Biochemist: The target is an AMP-binding protein from Salmonella enterica, possibly just one domain of it: MKINNIVDFPAAMTLVSLFEEQVRKTPDEVALVSDEMTLTLQELNTLANRLSEPLREHGVTAGSVVGLCMQRSAMAIATLLSILKSGAAYLPISTEAPAERRAFMLRDSQAILVVADDAQLVHFATTDVMVLSGKALAAAAQTAVDTRPSSCDVFRCGVGSLYLWIDRATKRRAR

The starting binder is a nanobody: QVQLQESGGGLVQPGGSLRLSCAASGTSISNLHIGWYRQAPGKERELVASIFFDGSTRYAESVEGRFTISRDNVKNTLYLQMNSLKPEDTAMYYCRDLILESWGQGTQVTVSS

Backbone model:
């Protein structure tokens, strides 16, 4: 009898899959509260889906690394989720990081894109990496449809890159 | 690039009604997460009502049951129907794109006997 002929393990759920499952279970539960808005799980999911379309149009695909240089906000969380929904890994870049630190992080991660607050755009003007303002991303998303992009799974994101929630991650991102 | 223009404010007696309008240009209103804020003298701006991309609505507790937010995609206009107005509803009312954080100029609503 062959031991190795059928190994169909359930795919380990990605952070996106865990999030989307929670959206399905409790769509009307409040997901985040900020000074500007309150979003339910369903609303946050919809916003993140819309943001993922312009990311994809800028070449973000499975295995990409996208930098995120935004102050904490509802839009920062939605943008983070949109990166993950595109199948990419995110690279958090502190808005206070020194130029040498930023350059190293971008070079080491091979990031193809950075999404940043308007105030941060100048810090990336001299890098090889394309930068988009978070507002430009949101404006482009205003014509997007609400569709889930290509899924990310645990194996695509690598073994050491599974993070439960971004506000608790303090380690370097992609491995 | 989104432009918002409020209208429809005015003076009204307690218990009266007004309908505010916010004309949007630069994009279809169905693509916006958009709403109404108000600011009374000496107070902070507060969210009154909002409508999400899918048409679902939210209301501040203080106005729920009295105010109705709606949109007309053909006229590209957001509305706030305000019924059973109270003196506490006196404020400058603003239309706002909640995602891009752009504001209109505001329209004054005064509820006074």

Where do they meet?

Structural biologist: Around the target's M37–T40 strand and helical stretches including E43–L51 and K135–D146. The binder's CDR2 faces target E43 to R50, CDR1 reaches target Q142, and CDR3 covers nonpolar target residues such as M37, L47 and M75. Numbering is sequential along each chain, without an antibody scheme. All structures and binding changes here are computational predictions, not measurements.

Biochemist: The first step edits the binder with R58N. What happens?

Structural biologist: R58 in CDR2 forms a salt bridge with target E43. The variant is predicted to bind worse, so the starting design stays. No reliable pose emerges, but neutral asparagine may be too short to engage that glutamate.

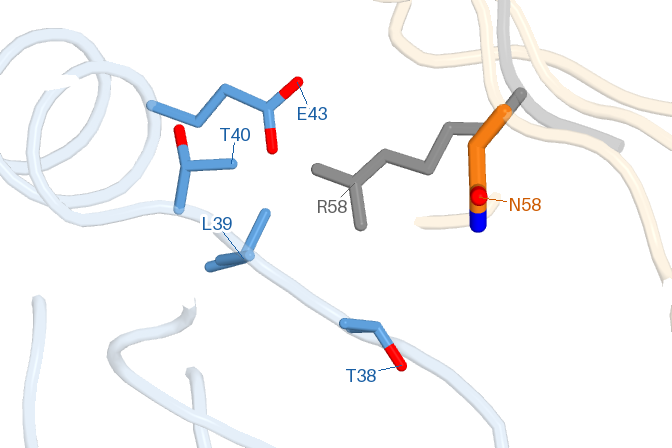
R58N beside target T38 and E43, with the old side chain gray, the new one orange and target residues blue. The close-ups each come from a single predicted structure, whose polar contacts are dashed; the discussion ignores those that don't recur across predictions.

Biochemist: What about F52Y?

Structural biologist: F52 in CDR2 rests against target E43 and T46. Tyrosine is predicted to impair binding and is dropped. Its placement is uncertain; perhaps the added hydroxyl is hard to accommodate.

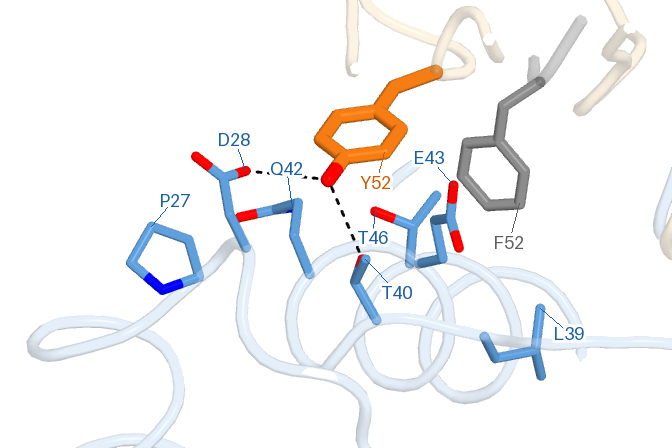
F52Y near target L39, E43 and T46.

Biochemist: And S56N with R58H?

Structural biologist: S56 only grazes target E43, the partner of R58. The pair outperforms the start in silico and becomes the current lead. Both new residues hydrogen-bond to E43, H58 lies against it and target T38, and binder F52 gains target L39. This network plausibly outweighs losing the salt bridge and having binder D54 near the like-charged E43.

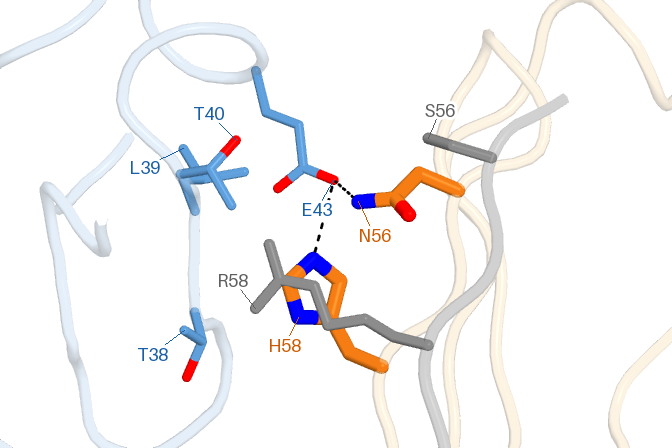
S56N and R58H with target T38, L39 and E43.

Biochemist: How does R96K fare?

Structural biologist: R96 in CDR3 makes a salt bridge with target E36. The edit is predicted to be neutral and isn't kept. Lysine preserves the bridge, suggesting either positive residue serves, though binder E101 loses one with target K135.

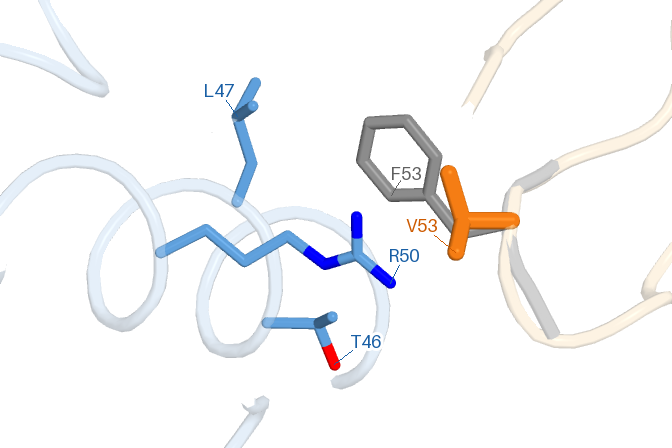
R96K beside target E36.

Biochemist: What of H33F, I34L and L98N together?

Structural biologist: H33 in CDR1 and L98 in CDR3 both touch target M37; I34 has no lasting contact. This design is expected to be a stronger binder, and all three edits carry forward. F33 spans target M37 and L39, N98 only skims the surface, and L34 stays clear, while neighbouring contacts come and go. Phenylalanine may suit that greasy strand, but no edit is isolated.

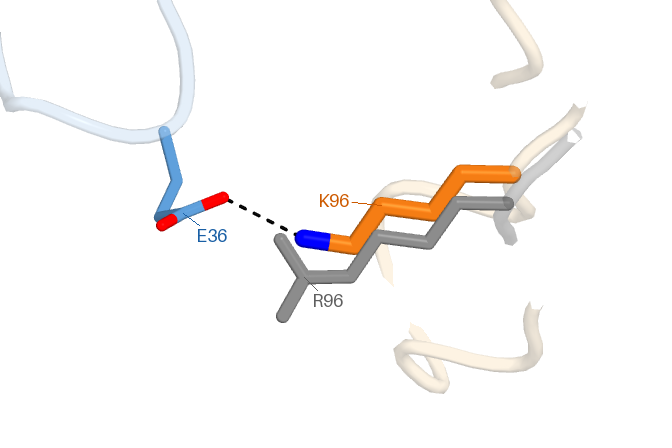
H33F and L98N with target E36, M37 and L39.

Biochemist: Then N31R and N98Q?

Structural biologist: N31 in CDR1 brushes target Q142, and N98 brushes target E36, M37 and M75. The combination underperforms in silico and is discarded. Yet R31 hydrogen-bonds to the target backbone at Q142 and T143, Q98 does so at E36, and packing grows elsewhere. The contacts don't explain this result.

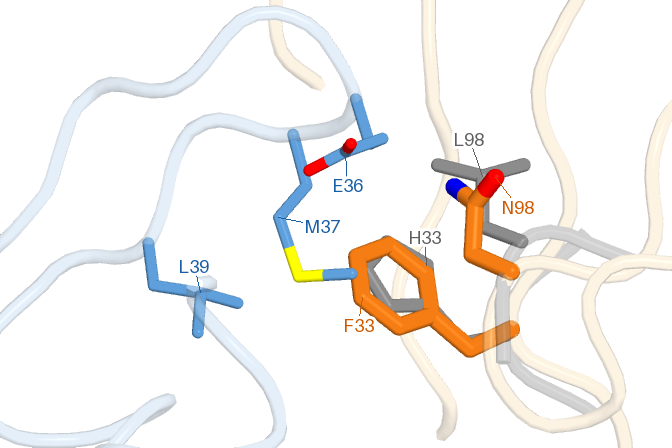
N31R near target Q142 and T143.

Biochemist: What do T27S, S28P and I99L do?

Structural biologist: The two CDR1 residues make no consistent contact, while I99 in CDR3 meets target M75 and A138. The set is predicted to improve binding and becomes the current lead. L99 touches target L47, M75 and Q142, and binder L100 regains target A138. Leucine may fit better, though S27 and P28, still without steady contacts, could help by shaping their loop.

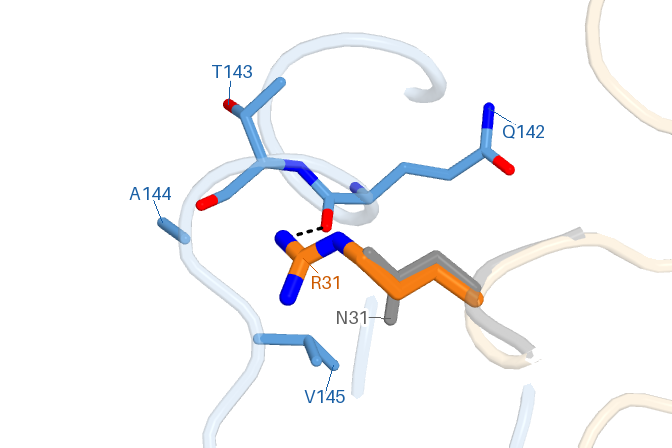
I99L among target L47, M75, A138 and Q142.

Biochemist: And F52R with H58L?

Structural biologist: F52 sits on target L39, E43 and T46, and H58 engages target T38 and E43. The variant is predicted to bind far worse and is rejected. It has no dependable pose. Leucine's side chain cannot hydrogen-bond, and arginine probably replaces the ring's packing poorly.

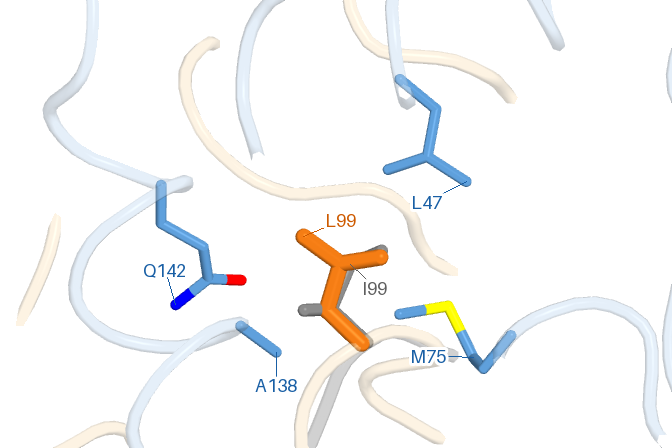
F52R and H58L laid onto the earlier pose, near target T38, L39, E43 and T46.

Biochemist: Before going on, what about F53V, an earlier step?

Wait, that step belongs fourth, so here is the conversation with every step in its proper order.

Structural biologist: F53V comes directly after S56N and R58H and is compared with that design. F53 in CDR2 leans on target L47 and R50. The edit is predicted to be strongly deleterious and is dropped. No trustworthy pose results; valine probably lacks the ring's reach.

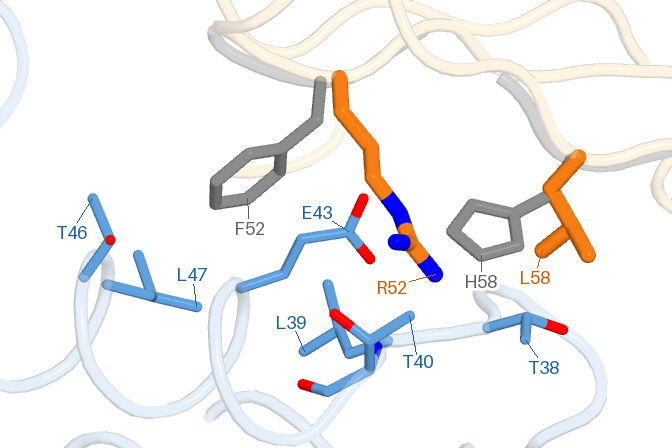
F52R and H58L laid onto the earlier pose, near target T38, L39, E43 and T46.

Biochemist: Back on the lead carrying L99, how about F33D with F53L?

Structural biologist: F33 covers target M37 and L39, and F53 meets target R50. This is expected to be a much weaker binder, so the lead stands. The pose is unresolved, but a charge on a nonpolar patch and the loss of both rings could each hurt.

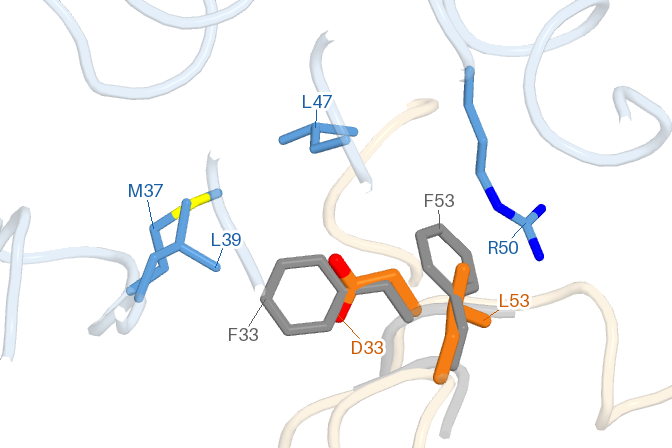
F33D and F53L laid onto the earlier pose, near target M37, L39 and R50.

Biochemist: And F52Q alone?

Structural biologist: It removes the ring touching target L39, E43 and T46. It is predicted to impair binding severely and isn't kept. With no convincing pose, I can only infer that a flexible amide substitutes poorly for a flat nonpolar face.

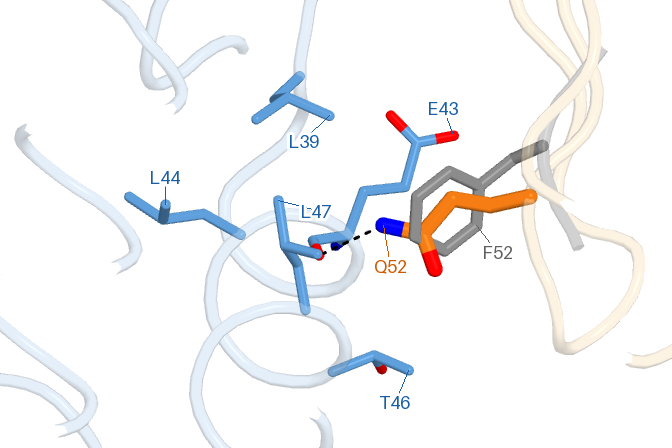
F52Q near target L39, E43 and T46.

Biochemist: What happens with F33H, H58R and N98L?

Structural biologist: These restore starting residues. F33 touches target M37 and L39, H58 engages target T38 and E43, and N98 skims target E36 and M37. The variant underperforms badly in silico and is dropped. R58 recovers its salt bridge and L98 its M37 contact, but H33 misses L39 and binder Y37 loses its hold on E36. Those losses may outweigh the gains.

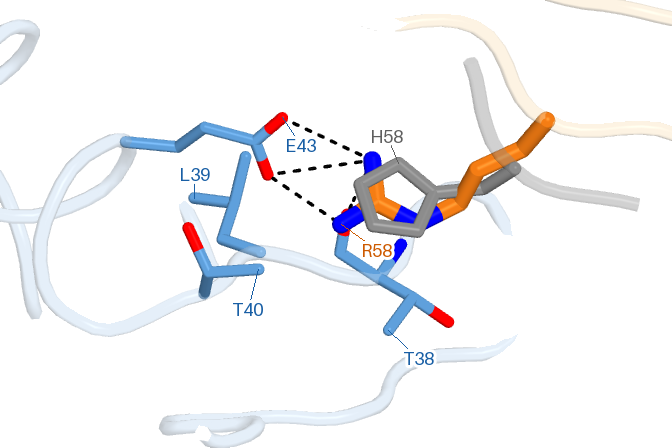
H58R beside target T38 and E43.

Biochemist: And L32F?

Structural biologist: L32 in CDR1 hardly reaches target Q142. The edit is predicted to be neutral, and the lead stays. F32 is equally peripheral, which probably explains it, although binder L99 loses target L47.

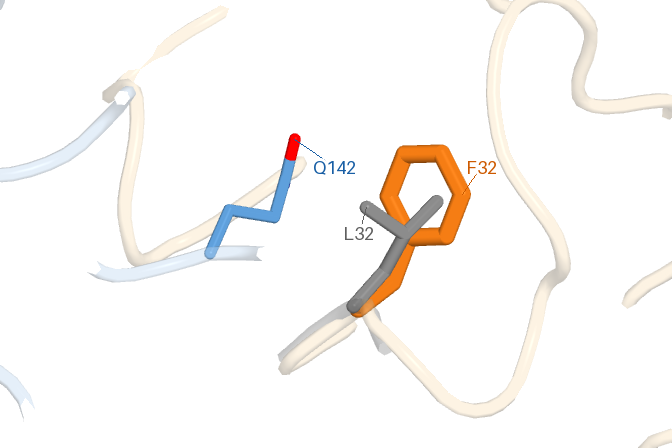
L32F beside target Q142.

Biochemist: What about L32I, F52L and F53G?

Structural biologist: L32 grazes target Q142, F52 rests on target L39, E43 and T46, and F53 on target R50. The design is predicted to bind far worse and is discarded. No clear pose emerges; losing both rings is the likely cause.

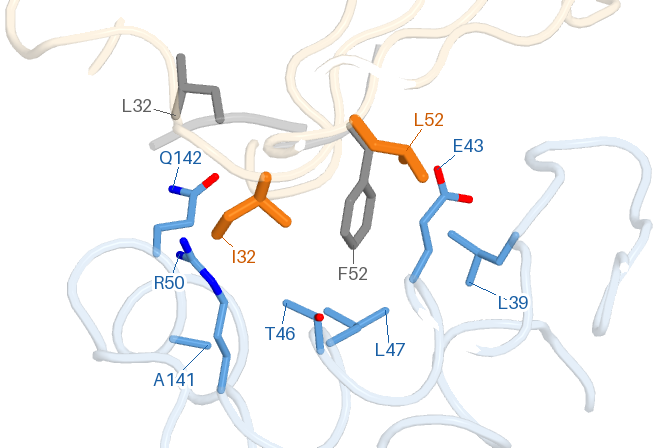
L32I and F52L laid onto the earlier pose, near target L39, E43, T46 and Q142.

Biochemist: How does L99F fare?

Structural biologist: L99 contacts target L47, M75 and Q142. Phenylalanine is predicted to be highly beneficial, and this becomes the current lead. F99 reaches target L47, L51, M75, A138 and A141, apparently filling a hydrophobic pocket more fully. CDR1 also gains hydrogen bonds, from S27 to target D146 and from the N31 backbone to target Q142.

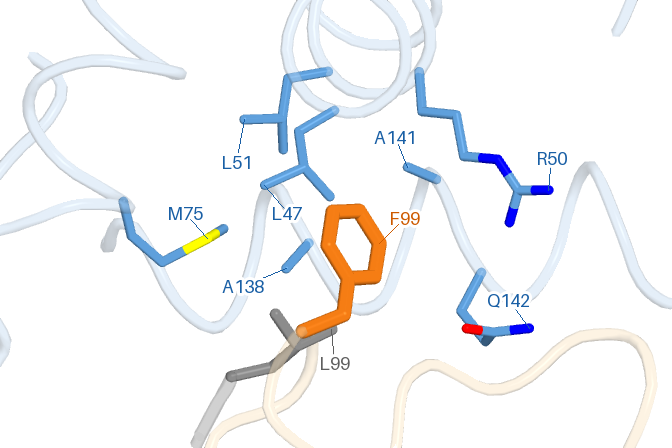
L99F among target L47, L51, M75, A138 and A141.

Biochemist: And F33K?

Structural biologist: F33 now lies against target M37, L39 and L47. The variant is expected to be a far weaker binder and is rejected. Its pose is uncertain, but lysine would presumably bury a charge among nonpolar side chains.

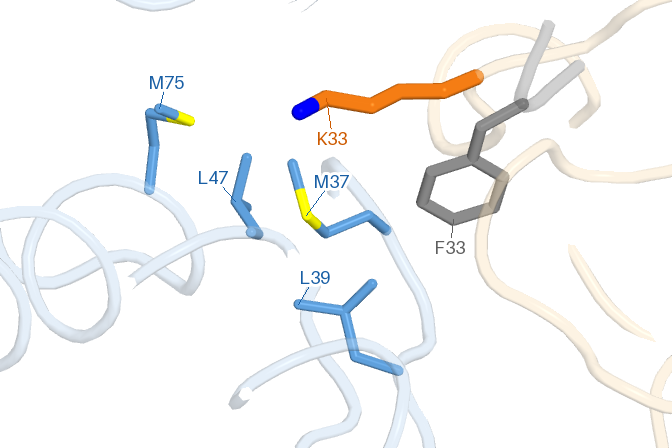
F33K near target M37, L39 and L47.

Biochemist: What of F33V, F52L and R96K?

Structural biologist: F33 covers that same patch, F52 meets target L39, E43, T46 and L47, and R96 brushes target E36 and M37. The edits are predicted to impair binding greatly and are dropped. There is no reliable pose. Since R96K alone looks neutral in an earlier design, the lost rings are the likelier cause.

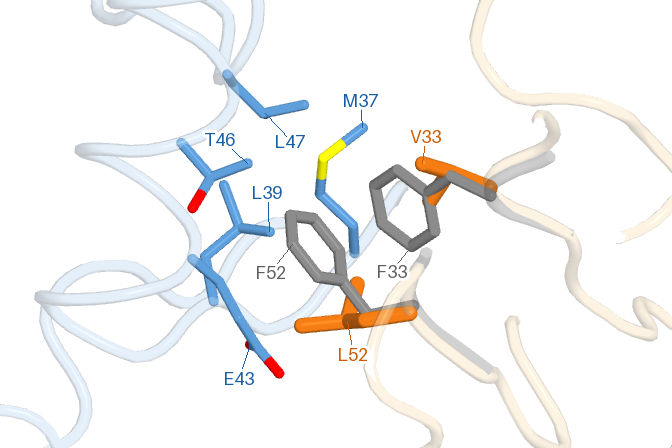
F33V and F52L laid onto the earlier pose, near target M37, L39, E43 and L47.

Biochemist: Which design comes out best overall?

Structural biologist: The one carrying T27S, S28P, H33F, I34L, S56N, R58H, L98N and I99F. It has a confidently modelled interface and is predicted to bind far better than the start: QVQLQESGGGLVQPGGSLRLSCAASGSPISNLFLGWYRQAPGKERELVASIFFDGNTHYAESVEGRFTISRDNVKNTLYLQMNSLKPEDTAMYYCRDNFLESWGQGTQVTVSS

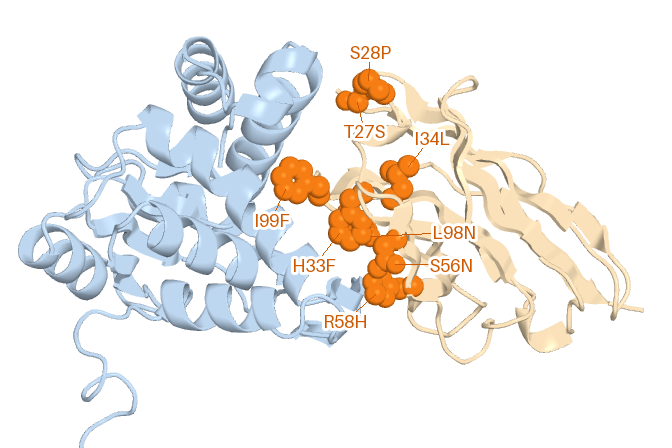
The final complex, with the target pale blue, the binder pale orange and side chains that differ from the start as orange spheres.

Biochemist: So what does this target want from a binder?

Structural biologist: The predictions favor phenylalanine at four binder positions: 99 in the pocket around target L51 and M75, 33 over target M37 and L39, 52 against target E43 and T46, and 53 on target L47 and R50. They also favor hydrogen-bonding partners for target E43, supplied together by binder N56 and H58. Binder positions 32 and 96 tolerate the single edits tried. They disfavor charge at 33, added polarity at 52, shrinking the rings, and assuming that extra hydrogen bonds at the rim must help.